The binder covers a surface of translation initiation factor IF-3 from Chitinophagaceae where the end of one helix, a short turn and the start of another helix lie close together. Acidic side chains sit near the middle of this patch, with glutamines on one side and lysines on the other. The binder is a nanobody, a single antibody domain with three variable loops (CDR1, CDR2 and CDR3) on a conserved framework.

Target sequence: MTAPQNPGGGFSRPPGNNPRPPFSGPRRDGFRGKLPPRKEPEHRINNLIRSPQVRLVGDNVEVGIYSIQEAIRLSQEQGLDLVEISPNVDPPVCKIIDYNKFLYDKKKKEKEKKRKNF

Starting nanobody: DVQLVESGGGSVQAGGSLRLSCAASGRNLNNYRMAWFRQAPGKEREFVVAIFWKNGRTSYADSVKGRFTISVDNAKDTVYLQMNSLKPEDTAVYYCAAREVIAGRGGDYDYWGLGTQVTVSS

Co-folded model of the target and the binder:
Amino acid sequence: MTAPQNPGGGFSRPPGNNPRPPFSGPRRDGFRGKLPPRKEPEHRINNLIRSPQVRLVGDNVEVGIYSIQEAIRLSQEQGLDLVEISPNVDPPVCKIIDYNKFLYDKKKKEKEKKRKNF
Amino acid sequence: DVQLVESGGGSVQAGGSLRLSCAASGRNLNNYRMAWFRQAPGKEREFVVAIFWKNGRTSYADSVKGRFTISVDNAKDTVYLQMNSLKPEDTAVYYCAAREVIAGRGGDYDYWGLGTQVTVSS
Repeated sequence: MTAPQNPGGGFSRPPGNNPRPPFSGPRRDGFRGKLPPRKEPEHRINNLIRSPQVRLVGDNVEVGIYSIQEAIRLSQEQGLDLVEISPNVDPPVCKIIDYNKFLYDKKKKEKEKKRKNF
Repeated sequence: DVQLVESGGGSVQAGGSLRLSCAASGRNLNNYRMAWFRQAPGKEREFVVAIFWKNGRTSYADSVKGRFTISVDNAKDTVYLQMNSLKPEDTAVYYCAAREVIAGRGGDYDYWGLGTQVTVSS
């Protein structure tokens, strides 16, 4: 099928081209009247963190309480993400880490727990 | 904007080595985090490794740590992935990806190559 994404066919493109945007099935259509919910990231990261202060932990920071602006600056300096690990304490606990690696590690540990429990 | 072209994929026996290259063009990459992701047929794309161009700081998926090494060559605007001790489970299409680290932007990668196939035979 050659049309503008279609549709109907299915296909086999590697997902690396453009990980998907909100849109579409073989169809006909995900329509605009349907609301796929916007998925927030599993964790608040970077500018999504709402607290004005955070507690930074980890071996790549001096552990302590930082303003959100300073914590973001430190994460940018390292080229990493500021990730809210424990949102339910005040101030929330955050780490400066690679969020994609963190998610990968978390998924792997969850799979290992399921395997052990079965 | 940023264009990424992977090369160096191929077939190799288990235990062997390959080096992937990702030639980047279009912008100064100093504030970019570069990464490799991989996807095997029927599976979700997964993180492999990343490097921040400015300071060389790396993050590795545990499944590849000690076997894979990412590096950058500033003169050639190229990212390398040295893959040693390859296993059949490393078989996948490997994608180079890039994102700019600015203003607390989220962790999504904006630029992707088309991928290069790596096949590891038992």

Residues are numbered sequentially along each chain, without an antibody numbering scheme. Every structure and every effect on binding described here comes from computation rather than experiment. Each variant is compared with the baseline, the best design up to that point.

## Variant 1: R33Y and F52D

The binder's Arg33, in CDR1, forms a salt bridge with target Asp98 and a hydrogen bond to the Gly79 backbone. Its Phe52, in CDR2, rests against target Gln78 and Gly79. Together, R33Y and F52D seem to diminish predicted affinity sharply. No reliable binding arrangement emerges, and the pairing hides each swap's share of the loss.

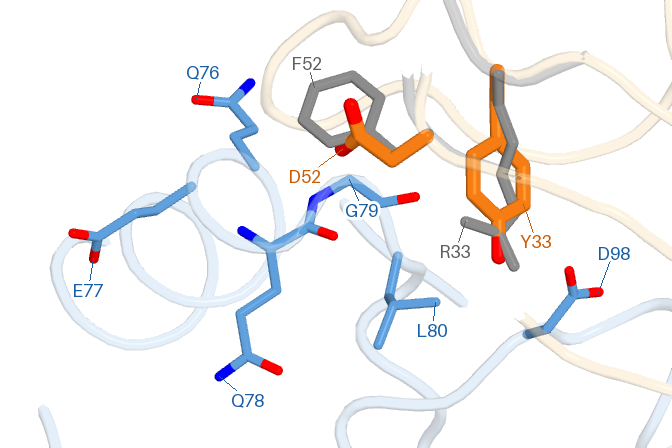
R33Y and F52D overlaid on the earlier pose near target Gln78, Gly79 and Asp98, with old side chains gray, new ones orange and target residues blue. These views use one predicted model apiece and draw its polar contacts as dashes; the description keeps to bonds found in a majority of the models.

## Variant 2: F52D

F52D alone replaces the ring beside target Gln78 and Gly79. For this variant, the computed affinity declines steeply, again without a dependable pose. A small, charged aspartate is probably a poor substitute for a flat surface covering the turn. Both early variants are dropped.

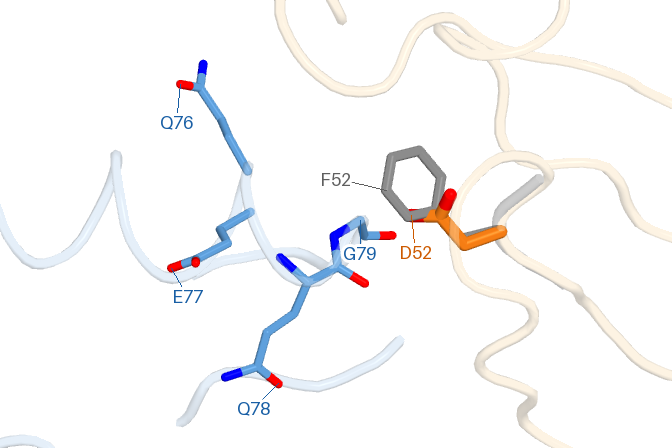
F52D overlaid on the earlier pose beside target Gln78 and Gly79.

## Variant 3: R57I

Arg57, in the binder's CDR2, lies against target Gln78 and Leu80 without forming a salt bridge. Relative to the baseline, R57I is predicted to bind better. Isoleucine keeps the Gln78 contact, and the binder shifts so that its Asn55 hydrogen-bonds to the backbone of target Glu77. A compact side chain may let the loop settle more favorably. R57I is carried forward.

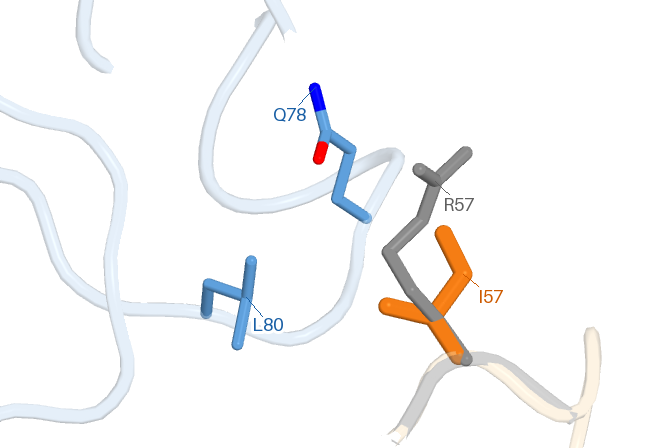
R57I near target Gln78 and Leu80, with the old binder overlaid on the new pose.

## Variant 4: R33L

R33L puts leucine in place of the arginine that reaches target Gly79 and Asp98. With this swap, the modelled association deteriorates badly, and the binder finds no convincing placement. Leucine offers neither charge nor side-chain hydrogen bonds, which likely explains the loss.

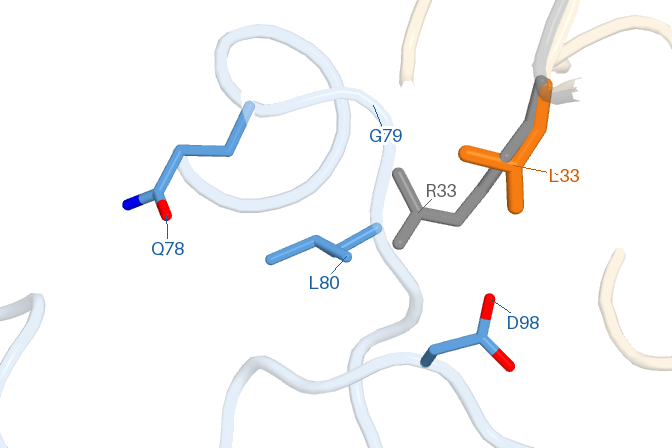
R33L overlaid on the earlier pose near target Gly79 and Asp98.

## Variant 5: V101Q

Val101, in the binder's CDR3, touches target Gln76 and Gly79. Given V101Q, the binder is expected to bind more readily. Glutamine preserves those contacts and adds hydrogen bonds to Gln76 and the Leu80 backbone. In the shifted pose, binder Arg33 also reaches that backbone and forms a salt bridge with target Asp81. The amide seems to satisfy polar groups that valine cannot, and V101Q joins the baseline.

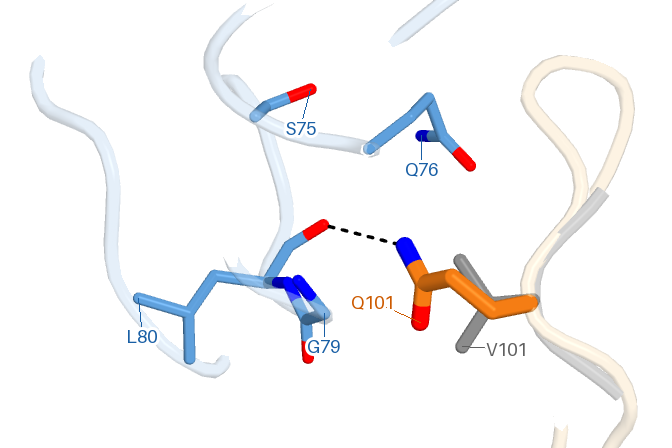
V101Q among target Ser75, Gln76, Gly79 and Leu80.

## Variant 6: A103V

The binder's Ala103, in CDR3, touches target Gln76 and uses its backbone to hydrogen-bond with Asn47 and Gln76. A103V seems to leave predicted affinity intact. Valine gains contact with target Ile72 but loses those hydrogen bonds, plausibly an even trade. The baseline keeps alanine.

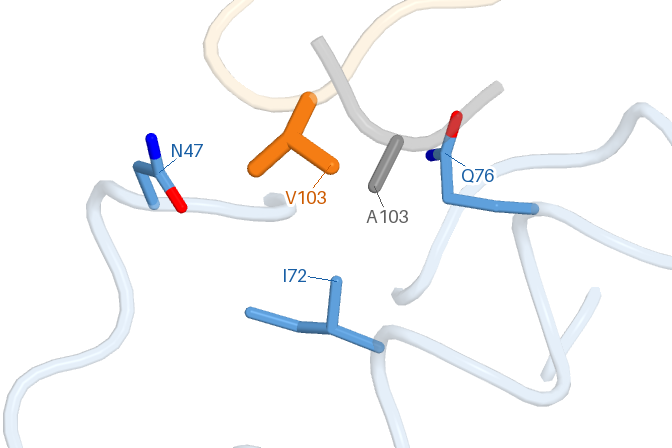
A103V near target Asn47, Ile72 and Gln76.

## Variant 7: Y109F

Tyr109, in the binder's CDR3, only grazes target Asp98 and Asn100. For the Y109F variant, the computed affinity holds steady. Phenylalanine still brushes Asn100, suggesting that the hydroxyl is dispensable. With no gain, tyrosine stays.

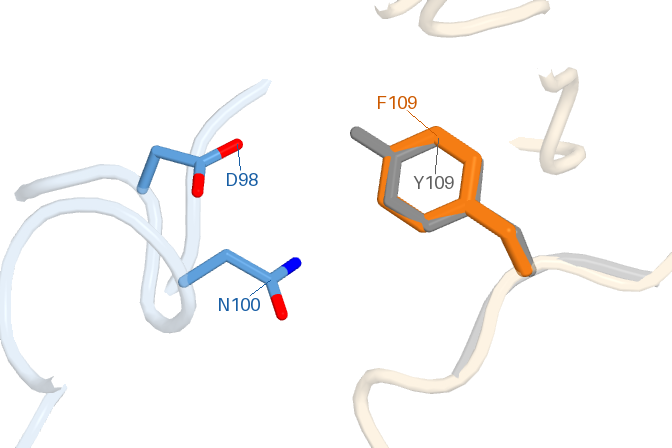
Y109F near target Asp98 and Asn100.

## Variant 8: I57L

I57L rearranges the branching of the side chain that meets target Gln78. Relative to the baseline, it is predicted to bind worse. Leucine still touches Gln78, but the pose moves: binder Ser59 leaves target Asp98 and Ala103 loses a backbone bond to Asn47, although Tyr109 gains a hydrogen bond to Asp98. Isoleucine's shape, beyond its hydrophobicity, appears to matter.

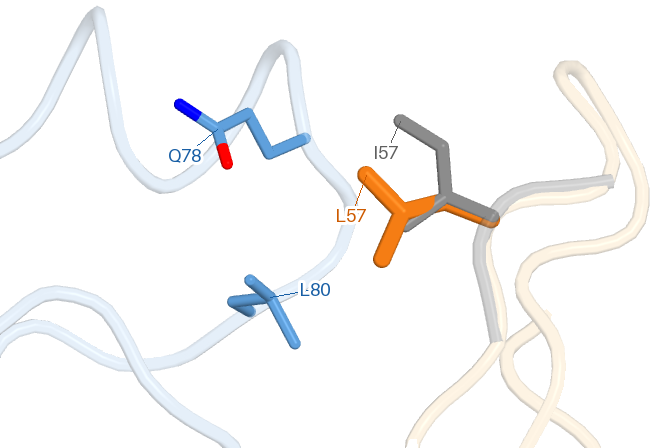
I57L near target Gln78 and Leu80, with the old binder overlaid on the new pose.

## Variant 9: Q101V and A103V

Q101V removes the amide bonded to target Gln76 and Leu80, while A103V enlarges the residue beside Asn47 and Gln76. With both, the modelled association deteriorates. The hydrogen bonds at both positions disappear, and binder Arg33 loses its salt bridge to Asp81. Since A103V alone is neutral, losing the glutamine is the likely cause. Neither swap is kept.

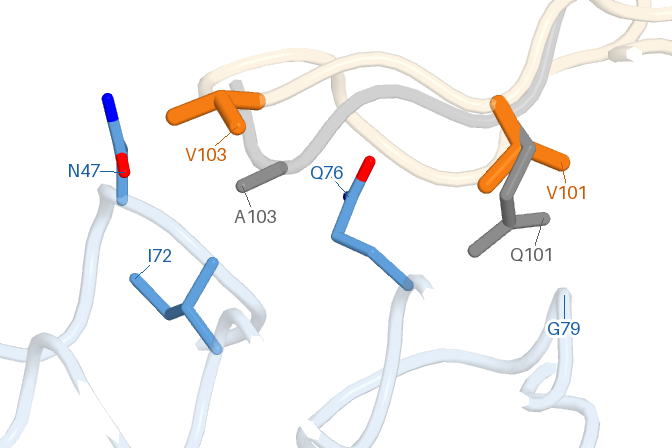
Q101V and A103V near target Asn47, Gln76 and Gly79, with the old binder overlaid on the new pose.

## Variant 10: R33Y

Binder Arg33 now links target Asp81, Asp98 and the backbone of Gly79 and Leu80. Carrying R33Y alone, the binder is expected to bind far less readily. No trustworthy pose results. Tyrosine can donate a hydrogen bond, but presumably cannot replace a positive charge between aspartates.

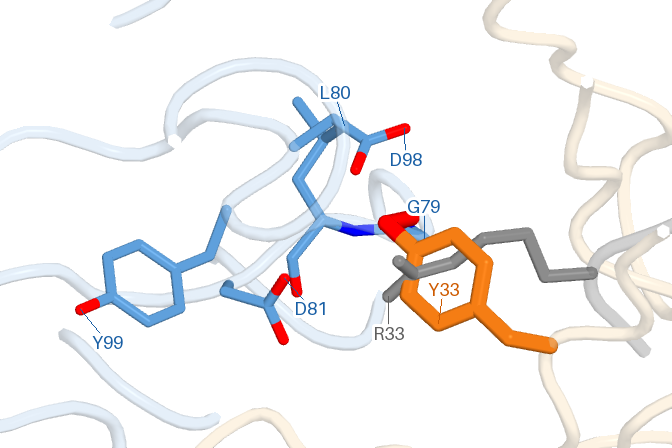
R33Y near target Gly79, Leu80, Asp81 and Asp98.

## Variant 11: G107N and D108E

In the binder's CDR3, Gly107 makes a backbone hydrogen bond to target Asn100, while Asp108 has no lasting target contact. G107N and D108E together seem to enhance predicted affinity. Asn107 keeps the backbone bond, adds a side-chain bond to Asn100 and nestles against Tyr99. Glu108 makes no steady contact. As the pose adjusts, binder Arg45 meets target Pro4 and Asp62 engages Asp105, while some CDR3 backbone bonds are lost. The asparagine offers a plausible explanation, but neither swap is tested alone. Both enter the baseline.

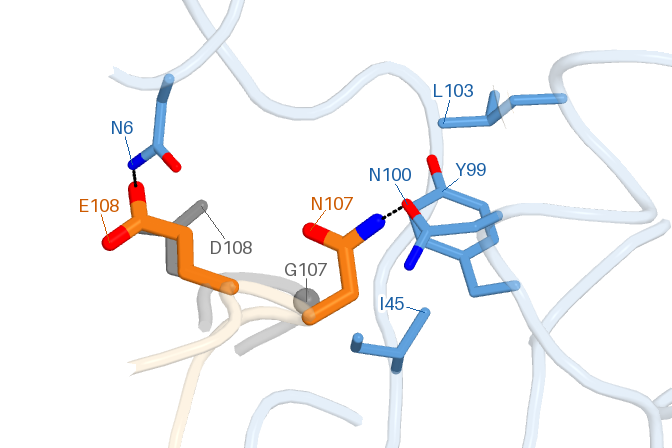
G107N and D108E with target Tyr99, Asn100 and Leu103.

## Variant 12: F52G

F52G removes the entire side chain resting on target Gln78 and Gly79. For this variant, the computed affinity declines. Glycine makes no stable contact, and binder Arg33 lets go of the Gly79 and Leu80 backbone, though Asn55 gains a bond to that of Gln78. The ring may help hold the arginine against the turn.

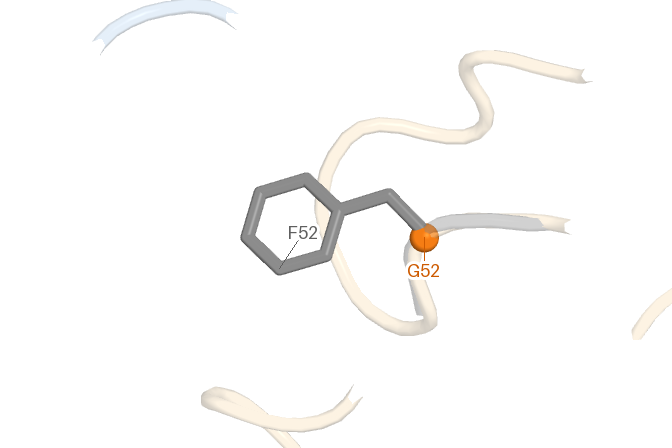
F52G, with the old binder overlaid on the new pose.

## Variant 13: F52L

F52L offers target Gln78 and Gly79 a branched hydrocarbon instead of a ring. Relative to the baseline, it is predicted to bind much worse. No credible pose is found, so hydrophobicity alone seems insufficient. The contacts do not explain why glycine costs less.

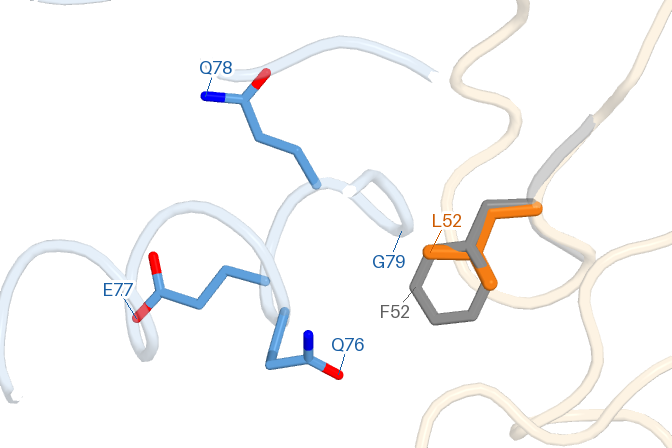
F52L overlaid on the earlier pose beside target Gln78 and Gly79.

## Variant 14: S59D

Ser59, in the binder's CDR2, sits against target Asp98 and Lys101. With S59D, the modelled association deteriorates severely. Aspartate does form a salt bridge with Lys101, but it leaves Asp98, and binder Arg33 loses Asp81 and the Leu80 backbone. Repulsion from Asp98 may displace the binder, costing more than the new contacts return. Serine stays.

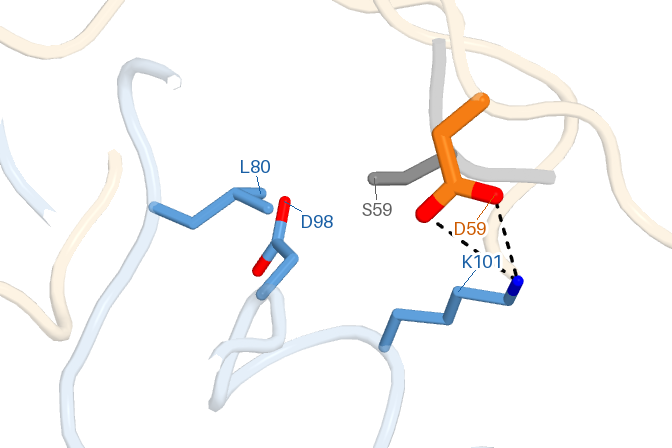
S59D near target Leu80, Asp98 and Lys101.

## Variant 15: Y109H

Y109H puts a smaller, more polar ring where tyrosine skims target Asp98 and Asn100. The binder is now expected to bind far less readily. Histidine still grazes Asn100, but binder Arg33 loses Leu80 and Asp81. Because phenylalanine is tolerated, a large hydrophobic ring may support the binder's own structure here.

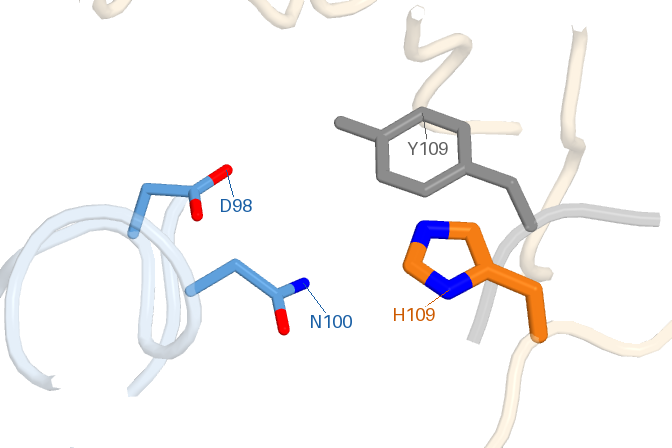
Y109H near target Asp98 and Asn100.

## Variant 16: D110N

Asp110, in the binder's CDR3, has no persistent contact with the target. D110N seems to leave predicted affinity intact. Asparagine also stays clear, and binder Arg45 and Trp112 lose touch with target Pro4, suggesting that those contacts contribute little. The baseline is unchanged.

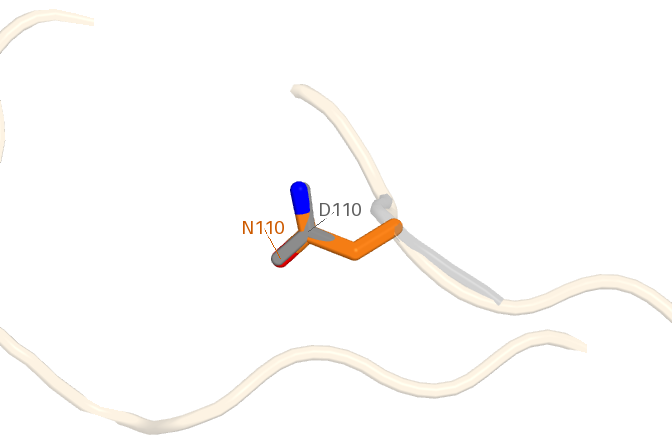
D110N, with the old binder overlaid on the new pose.

## Variant 17: R33T and F52Y

R33T shortens the residue bridging target Asp81 and Asp98, and F52Y adds a hydroxyl to the ring on Gln78 and Gly79. For this variant, the computed affinity declines sharply. Tyr52 keeps the ring's contacts, but Thr33 retains only a bond to the Gly79 backbone, and binder Asn107 loses its bonds to Asn100. The missing salt bridges are a likely cause, though F52Y is never tested separately.

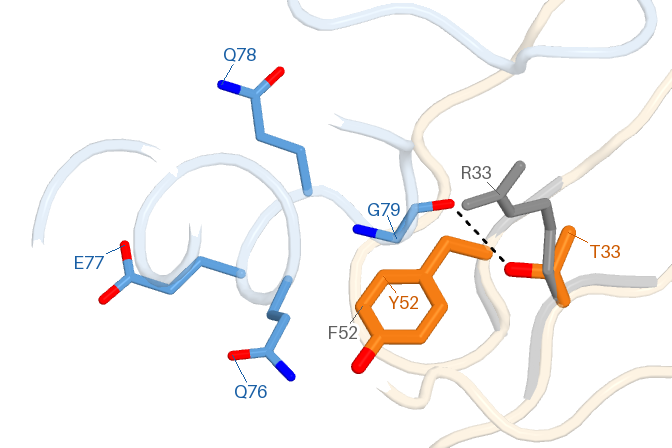
R33T and F52Y near target Gln78 and Gly79, with the old binder overlaid on the new pose.

## Variant 18: F52S

F52S places a small hydroxyl side chain where the ring covers target Gln78 and Gly79. Relative to the baseline, it is predicted to bind much worse. Serine hydrogen-bonds to the Gln78 backbone, but binder Arg33 again releases Gly79 and Leu80. The new bond apparently cannot replace the ring's support.

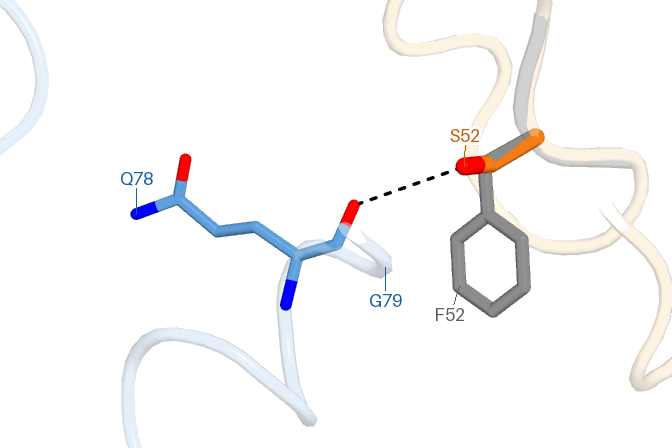
F52S near target Gln78 and Gly79, with the old binder overlaid on the new pose.

## Variant 19: Y109D

Y109D exchanges the ring at the edge of target Asp98 and Asn100 for a carboxylate. With this swap, the modelled association deteriorates greatly. Aspartate makes no lasting contact, and binder Asp62 moves from target Asp105 to Lys108. As with histidine, the loss may reflect weaker support for CDR3. Tyrosine is retained.

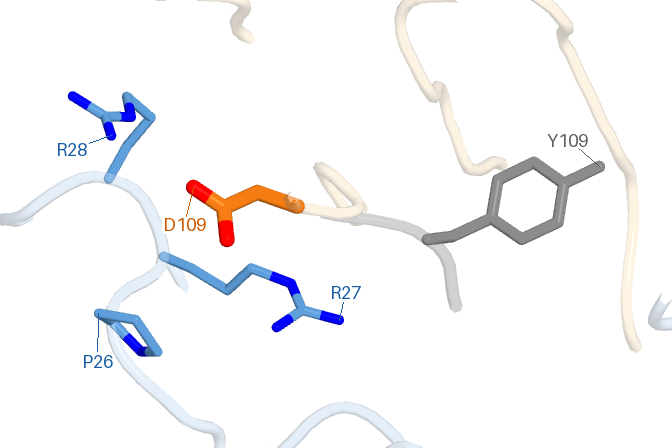
Y109D near target Pro26, Arg27 and Arg28, with the old binder overlaid on the new pose.

## The resulting design

The best design is variant 11, which carries R57I, V101Q, G107N and D108E. It is predicted to bind far better than the starting nanobody, and its interface is modelled with confidence.

Final nanobody: DVQLVESGGGSVQAGGSLRLSCAASGRNLNNYRMAWFRQAPGKEREFVVAIFWKNGITSYADSVKGRFTISVDNAKDTVYLQMNSLKPEDTAVYYCAAREQIAGRGNEYDYWGLGTQVTVSS

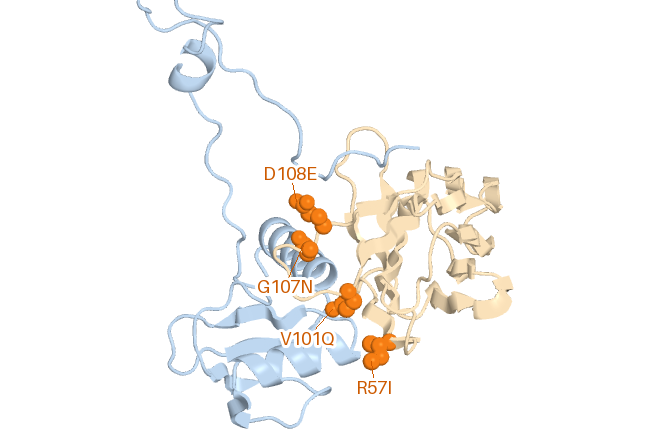
The whole final complex, with the target pale blue, the binder pale orange and side chains that differ from the start as orange spheres.

## What this target wants

Around the target's Gly79 turn, the predictions favor arginine at binder position 33, pairing with Asp81 and Asp98 and bonding to exposed backbone. They also favor phenylalanine at 52 to cover the turn, isoleucine at 57 against Gln78, and glutamine at 101 to bond with Gln76 and Leu80.

Along the target helix that begins at Tyr99, they favor Asn107 facing Asn100, tested only alongside Glu108. Framework residues also contribute in the model, though none is varied: binder Phe37 and Phe47 lie against Asn100, while Glu44 and Asp62 pair with Lys107 and Lys101. Position 109 needs tyrosine or phenylalanine despite its slight contact, whereas 103 tolerates valine and 110 asparagine.

The predictions argue against removing the charge at 33, losing the rings at 52 or 109, using leucine at 57, or placing aspartate at 59 beside target Asp98. A new hydrogen bond or salt bridge is a poor bargain when it comes with a pose that loosens Arg33's hold on the target.